# Reading a minibinder's interface with lipid A 3-O-deacylase

The starting design is a 76-residue helical minibinder that lays its second and third helices across the strands and neighbouring loops of lipid A 3-O-deacylase from Pseudomonadota.

Target: MRATLPFRRLVLAASLLALPVLSQAATRIEVQAGRSYMDSHGANTGFVEAVFAPHAIGNTRLTWSPDVSAGWIDGRKLSQFRGMRYNTSPSVALLAAGARLRTTDESAWYHPVFFSFQVAGTNHTTQALSTHYQFVSTLGLQFDHVTVGVRHISNGSTHKPNRGETMAVVGLGFEI

Starting design: MTEEEYKEVMEEIEELKEMAEEKGEDNPPIIVMVRQLRSIAQFIKNSEDLSETEKRIMYSMIKIILKFLKEILENQ

The two are predicted to dock like this:
């Protein structure tokens, strides 16, 4: 009979090693939900996003932050695409990485504005997202604990069909 | 009422695309960003859920981002 004691010790050790990692430089975590549109067809979507420490861009008043996310877009049961090479039925999961652009000008009315650009990998292809690679762009407002934005996902016209996914998202943000 | 602001955004998007093309192939990420921003602007214009004031604010946000991207291009 195999004992599970080594597994419990490994779990405890891993947990204790994770505590110093949590004390590192601040990282923002966002949990986002929204509605994505392919043409006029809506689907629910959600993302978890991590935004890392900002880095200055040359002599500008701009910063970039590493920005990674994972999310999904629900499938759509649209008979008009049934049986086509690319249809709409599968839900699409995405892993994305790139940068979030912000300004350091705290006096500007547009200080909460951000733009992010990411490259994503997907697990399925659809009429909207016909390649396993996609580009993700988000125009939004980042507040202390709230993020709102419009996000567009497409392959940049490199493959057809490329109907794209355009979504409105609202998120809760937490510094860790 | 916001049609003029939309036209201004689309003109500035095209201007940024031309600047990036003049800088050569070394700026393919910005060309893609331009295409993505065009799609976002079209979504905003066509939205039935956004008020005219909300649309104007979002067009201003796009213009700010276009200025940021131009600044990045000019510092390369």
């Amino acid at each position: 009979m195999r004992a599970t004691l080594p597994f419990r010790r490994l779990v405890l050790a891993a947990s204790l090693l994770a505590l110093p990692v949590l004390s590192q430089a601040a990282t923002r975590i966002e949990v986002q939900a929204g509605r994505s549109y392919m043409d006029s067809h809506g689907a629910n979507t959600g993302f978890v996003e991590a935004v890392f420490a900002p880095h200055a861009i040359g002599n500008t008043r701009l910063t970039w932050s590493p920005d990674v996310s994972a999310g999904w877009i629900d499938g759509r049961k649209l008979s008009q695409f049934r049986g086509m090479r690319y249809n709409t039925s599968p839900s699409v999961a995405l892993l994305a990485a790139g940068a979030r652009l912000r300004t350091t000008d705290e006096s500007a009315w547009y200080h909460p504005v951000f733009f992010s650009f990411q490259v994503a990998g997907t697990n399925h292809t659809t009429q909207a997202l016909s390649t396993h690679y996609q580009f993700v762009s988000t125009l939004g407002l980042q507040f202390d604990h709230v993020t709102v934005g419009v996000r567009h996902i497409s392959n940049g016209s490199t493959h057809k069909p490329n109907r794209g996914e355009t979504m409105a998202v609202v998120g809760l943000g937490f510094e860790i | 009422m916001t049609e003029e602001e939309y036209k201004e955004v689309m003109e500035e998007i095209e201007e940024l695309k031309e600047m990036a093309e003049e800088k050569g192939e070394d700026n393919p990420p910005i060309i893609v960003m331009v295409r993505q921003l065009r799609s976002i602007a079209q979504f905003i214009k066509n939205s039935e859920d956004l008020s005219e004031t909300e649309k104007r604010i979002m067009y201003s946000m796009i213009k700010i981002i276009l200025k940021f991207l131009k600044e990045i291009l000019e510092n390369q």

The contact is mostly hydrophobic. Binder helix 2 covers target F115, F117 and F135, with a polar patch around target H152. Helix 3 runs from target V150 and L139 past W109 to L62 and L101. All structures and outcomes here are computed, not measured.

Each mutant is built from the best design so far and compared with it. Substituted positions always belong to the binder.

## Mutant 1

What happens to binding with I to L at position 57 and I to V at position 64? In helix 3, binder I57 has no steady contact, while I64 rests on target W109 and Y110.

Prediction: It improves, and both substitutions are carried forward. L57 grazes W109, and V64 keeps both aromatic partners. A smaller side chain seems sufficient there, though neither substitution can take the credit alone.

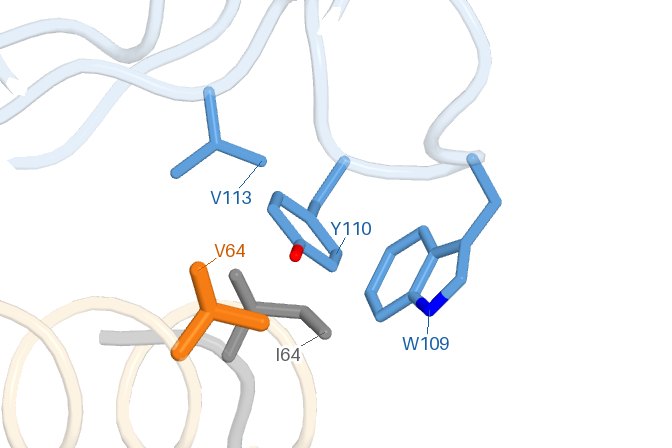
I to V at position 64 beside target W109, Y110 and V113, with old side chains gray, new ones orange and target residues blue. Dashes in these pictures mark polar contacts in a single prediction; the text follows the consensus of the predictions, so the two can differ.

## Mutant 2

Is M to Q at position 61 with I to Q at position 62 a gain or a loss? M61 lies against target V113, L139, G140 and L141, and I62 against L139.

Prediction: Seemingly a loss. Q61 hydrogen-bonds to the G140 backbone but loses L141, and Q62 hardly reaches L139. One new bond probably cannot pay for placing two amides on a greasy surface.

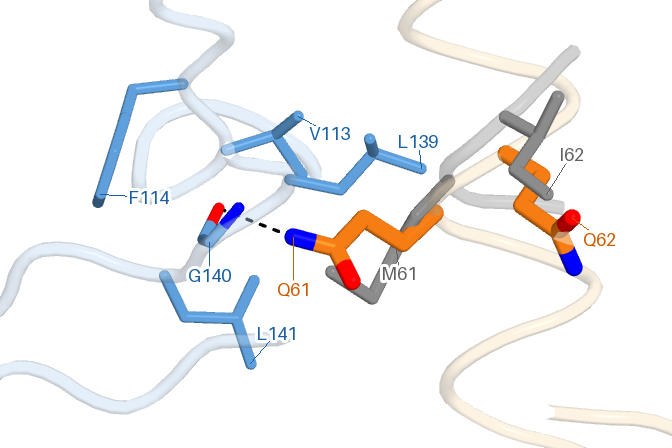
Q at positions 61 and 62, with target V113, L139, G140 and L141.

## Mutant 3

Is binding better after F to L at position 43 and N to E at position 75? F43, in helix 2, meets target Y37, V150 and T166. N75 only brushes target N59 and T60.

Prediction: No, it is far worse, and the binder has no reliable placement. Losing the broad ring is the likelier cause, although the added charge may contribute.

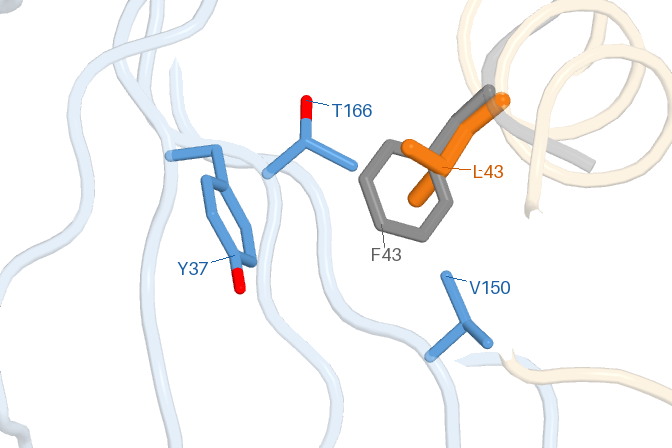
F to L at position 43, with target Y37, V150 and T166.

## Mutant 4

What happens with S to K at position 60 and F to I at position 68? S60 touches target W109, and F68 sits among target L62, L101, T103 and Y110.

Prediction: Binding gets much weaker. K60 still touches W109, but I68 keeps only target L62, and binder I72 loses two partners. Isoleucine probably cannot span the space the ring fills.

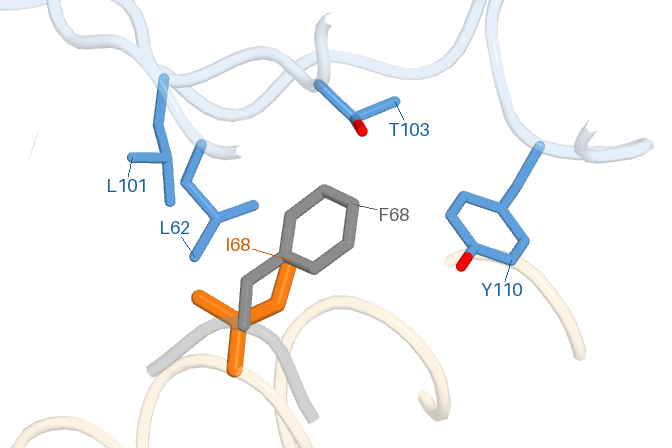
F to I at position 68, with target L62, L101, T103 and Y110.

## Mutant 5

Is F to Q at position 43 with L to E at position 57 a gain or a loss? F43 contacts target Y37, V150 and T166, while L57 grazes target W109.

Prediction: A loss, it seems. Q43 hydrogen-bonds to T166 but gives up Y37 and V150, and E57 finds no steady partner. The polar bond appears a poor trade for aromatic packing.

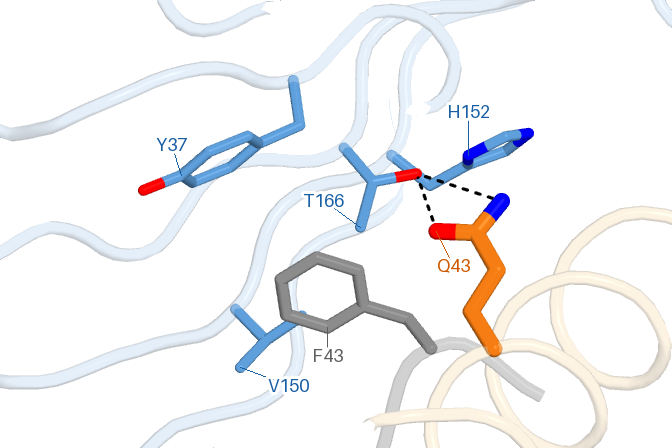
F to Q at position 43, with target Y37, V150, H152 and T166.

## Mutant 6

Is binding better after F to H at position 43 and M to N at position 58? Both original residues lean on target V150, and F43 also reaches Y37 and T166.

Prediction: No, it is much worse, with no dependable pose. Histidine keeps a ring, but both replacements are more polar, which probably suits V150 poorly.

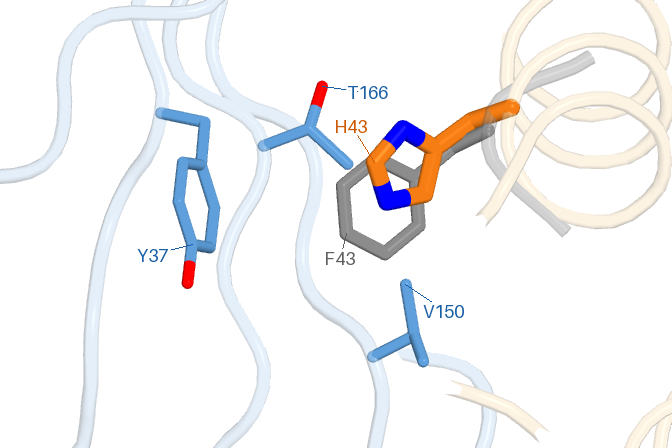
F to H at position 43, overlaid on the earlier design's pose, with target Y37, V150 and T166.

## Mutant 7

What happens with M to I at position 33 and I to T at position 72? M33 rests on target F115 and F117, and I72 on target I57, L62 and L101.

Prediction: Binding gets weaker. I33 keeps both rings, whereas T72 retains only target I57. That points to threonine being too small and polar for this aliphatic cluster.

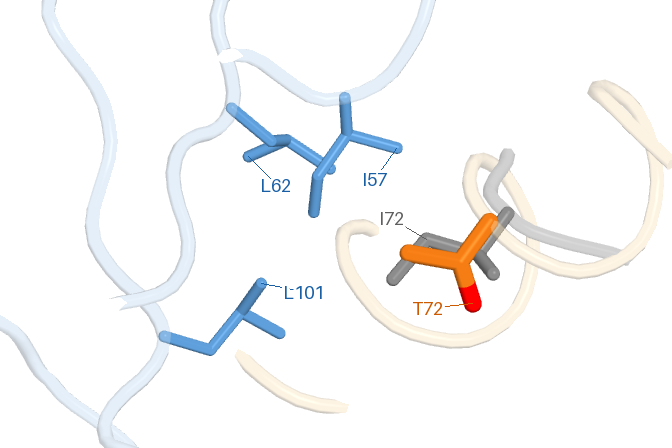
I to T at position 72, with target I57, L62 and L101.

## Mutant 8

Is I to M at position 62 with V to M at position 64 a gain or a loss? I62 touches target L139, and V64 touches target W109 and Y110.

Prediction: Apparently a loss. Both methionines keep those partners, while contacts elsewhere come and go, including a lost hydrogen bond from binder Q36 to the target H152 backbone. The contacts give no clear explanation.

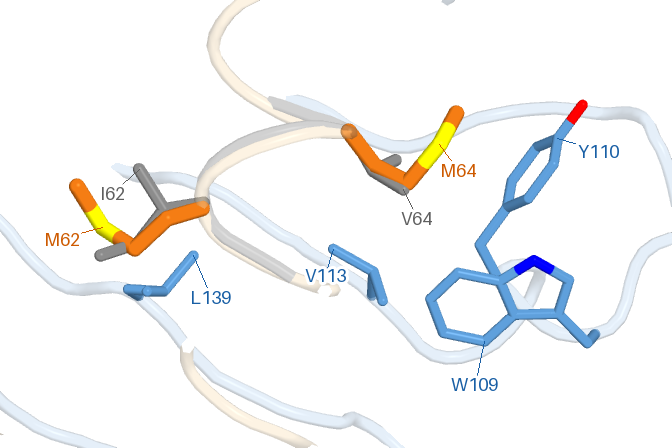
M at positions 62 and 64, with target W109, Y110, V113 and L139.

## Mutant 9

Is binding better after Q to Y at position 36 and S to M at position 60? Q36, in helix 2, nestles among target F135, S137 and H152, hydrogen-bonding to S137 and the H152 backbone. S60 touches target W109.

Prediction: No, it is far worse, and no convincing complex forms. Tyrosine may be too bulky to reproduce the amide's bonds.

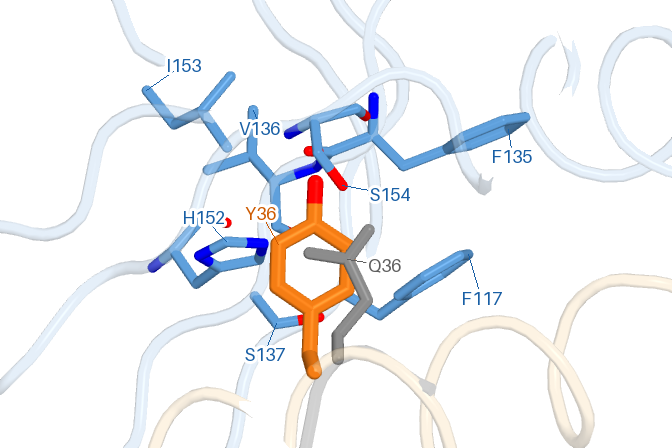
Q to Y at position 36, overlaid on the earlier design's pose, with target F135, S137, H152 and S154.

## Mutant 10

What happens with Q to M at position 36 and F to M at position 68? Q36 bonds to target S137 and H152, while F68 contacts target L62, L101, T103 and Y110.

Prediction: Binding weakens sharply, and the pose becomes uncertain. Methionine offers neither an amide nor a flat ring, so either substitution could be responsible.

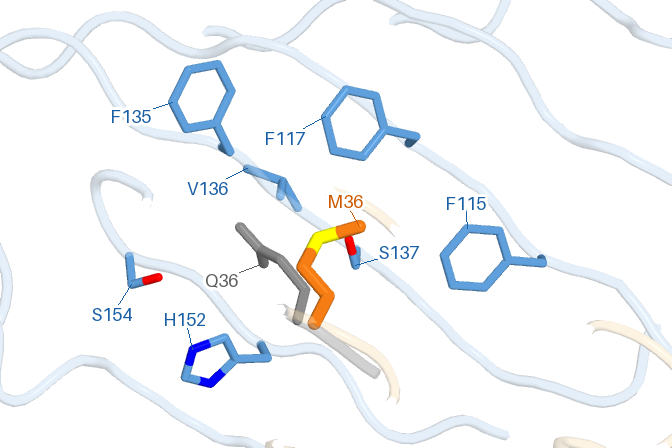
Q to M at position 36, overlaid on the earlier design's pose, with target F135, S137, H152 and S154.

## Mutant 11

Is R to H at position 35 with D to I at position 49 a gain or a loss? R35 hydrogen-bonds to the target G156 backbone, and D49, in a binder loop, skims target Y37.

Prediction: Seemingly neither; it is a wash, and the pair is not kept. H35 only brushes G156, and I49 has no steady contact. The original contacts seem to contribute little.

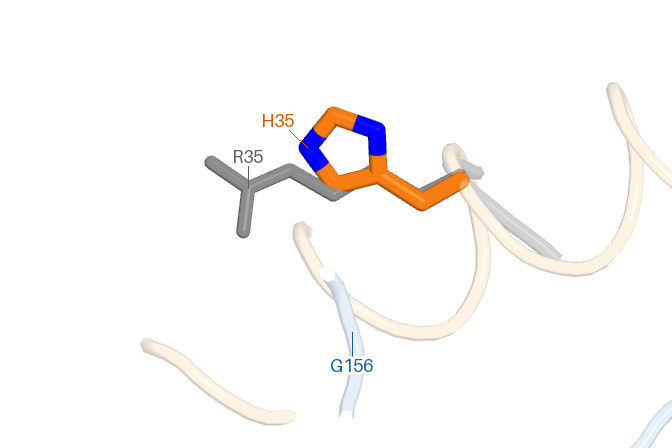
R to H at position 35, with target G156.

## Mutant 12

Is binding better after L to S at position 37 and L to M at position 69? L37 sits against target F115, and L69 just reaches target L101.

Prediction: No, it is much worse, with no trustworthy placement. Serine probably removes useful hydrophobic cover from F115, though it is not tested alone.

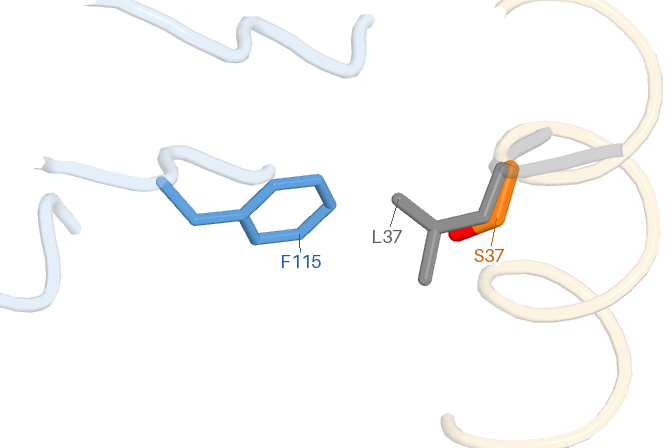
L to S at position 37, with target F115.

## Mutant 13

What happens with M to F at position 61 and I to W at position 72? M61 contacts target V113, L139, G140 and L141, and I72 contacts target I57, L62 and L101.

Prediction: Binding gets far weaker. F61 trades G140 for W109, W72 merely grazes target I57, and binder M58 and F68 each lose a partner. A new salt bridge from binder E71 to target R61 does not compensate. The larger rings may disturb how helix 3 sits.

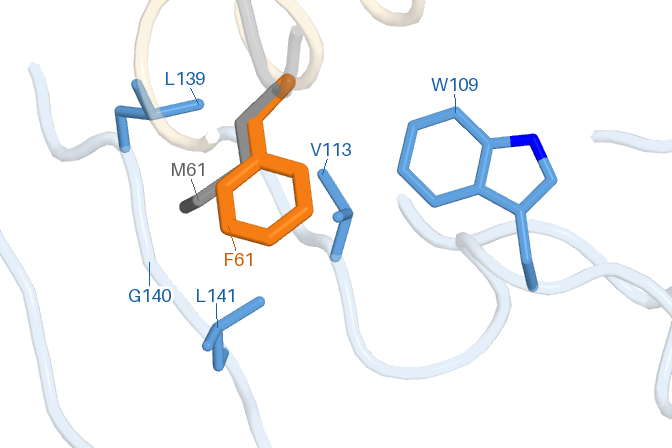
M to F at position 61, with target W109, V113, L139, G140 and L141.

## Mutant 14

Is M to A at position 33 with I to A at position 65 a gain or a loss? M33 lies on target F115 and F117, and I65 on target V113 and F115.

Prediction: Seemingly a gain, and both substitutions are carried forward. A33 keeps both rings and A65 keeps F115. Binder V64, F68 and L69 gain target V113, R102 and F115 respectively, although R35 and Q36 each lose a backbone hydrogen bond and M61 loses V113. Less bulk around F115 may let the helices settle closer.

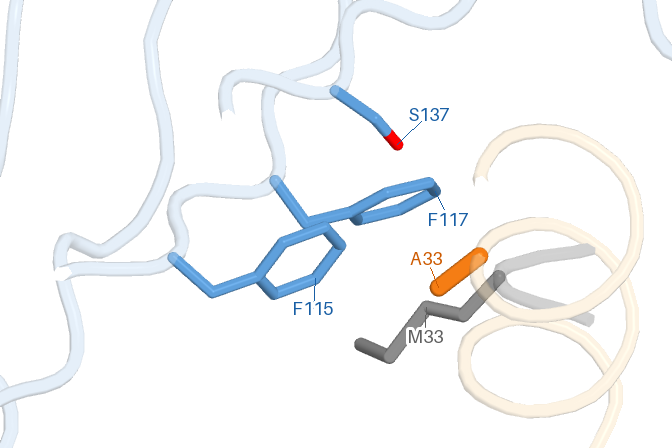
M to A at position 33, with target F115, F117 and S137.

## Mutant 15

Is binding better after V to I at position 32 and Q to K at position 36? V32 touches target F117 and F135. Q36 now hydrogen-bonds to target S137, S154 and the F135 backbone.

Prediction: No, it is far worse, with no reliable pose. Lysine can donate hydrogen bonds but cannot accept them, and it brings a charge into an enclosed site. That seems likelier to matter than the extra carbon at position 32.

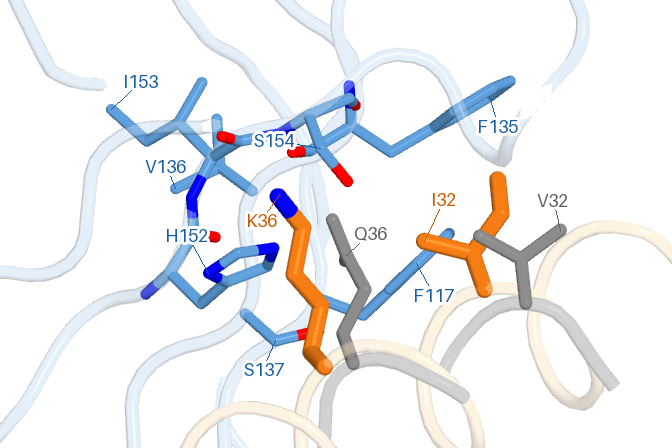
V to I at position 32 and Q to K at position 36, overlaid on the earlier design's pose, with target F117, F135, S137 and H152.

## Mutant 16

What happens with S to V at position 60 and I to A at position 62? S60 touches target W109, and I62 touches target L139.

Prediction: Binding gets weaker, despite added contacts from helix 2. V60 stays on W109, but A62 scarcely reaches L139, suggesting that alanine is too short here.

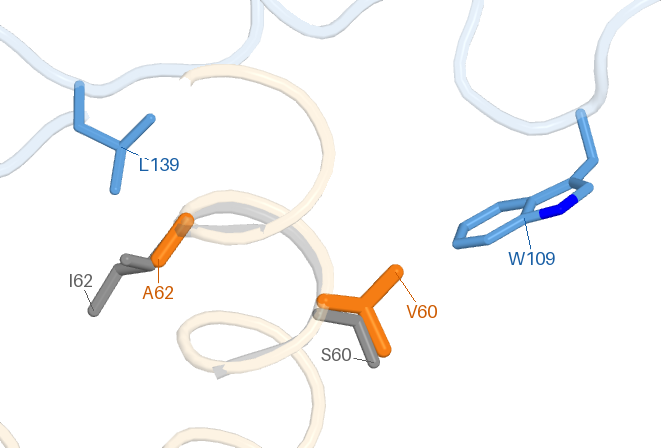
S to V at position 60 and I to A at position 62, with target W109 and L139.

## Mutant 17

Is I to F at position 40 with L to Y at position 69 a gain or a loss? I40 lies against target V150 and H152, and L69 against target F115.

Prediction: Seemingly a large loss, with no dependable placement. Either ring could crowd an already close fit.

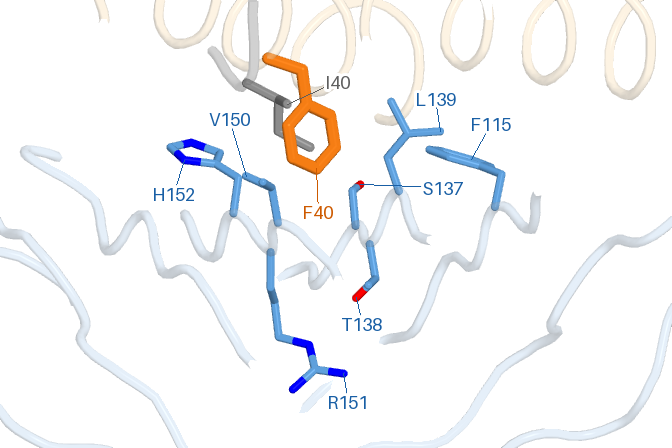
I to F at position 40, with target F115, S137, L139, V150 and H152.

## What this target wants

The best design overall is mutant 14, which carries L57, V64, A33 and A65. It is predicted to bind better than the start, with a confidently modelled interface.

Final design: MTEEEYKEVMEEIEELKEMAEEKGEDNPPIIVAVRQLRSIAQFIKNSEDLSETEKRLMYSMIKVALKFLKEILENQ

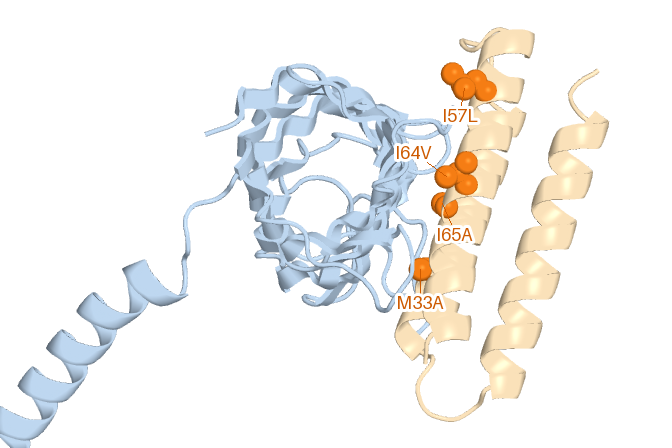
The final complex, with the target pale blue, the binder pale orange and side chains that differ from the start as orange spheres.

Substitutions were always paired, so preferences at single positions are inferences. The predictions favor binder Q36, whose amide bonds to target F135, S137 and S154, and two phenylalanines: F43 against target Y37 and T166, and F68 among target L62, L101 and Y110. Every mutant replacing one of these three fares worse.

Around them, the predictions favor medium-sized hydrophobic side chains: binder L37 and L69 on target F115, I40 and M58 on target V150, M61 and I62 on target L139, and I72 on target I57, L62 and L101. Small ones appear to suit positions 33 and 65, facing target F115, and position 64, beside target W109 and Y110. Positions 35 and 49 seem tolerant.

The predictions argue against polar side chains on the hydrophobic patches, new aromatic bulk at positions 40, 61, 69 and 72, and shrinking position 62 to alanine.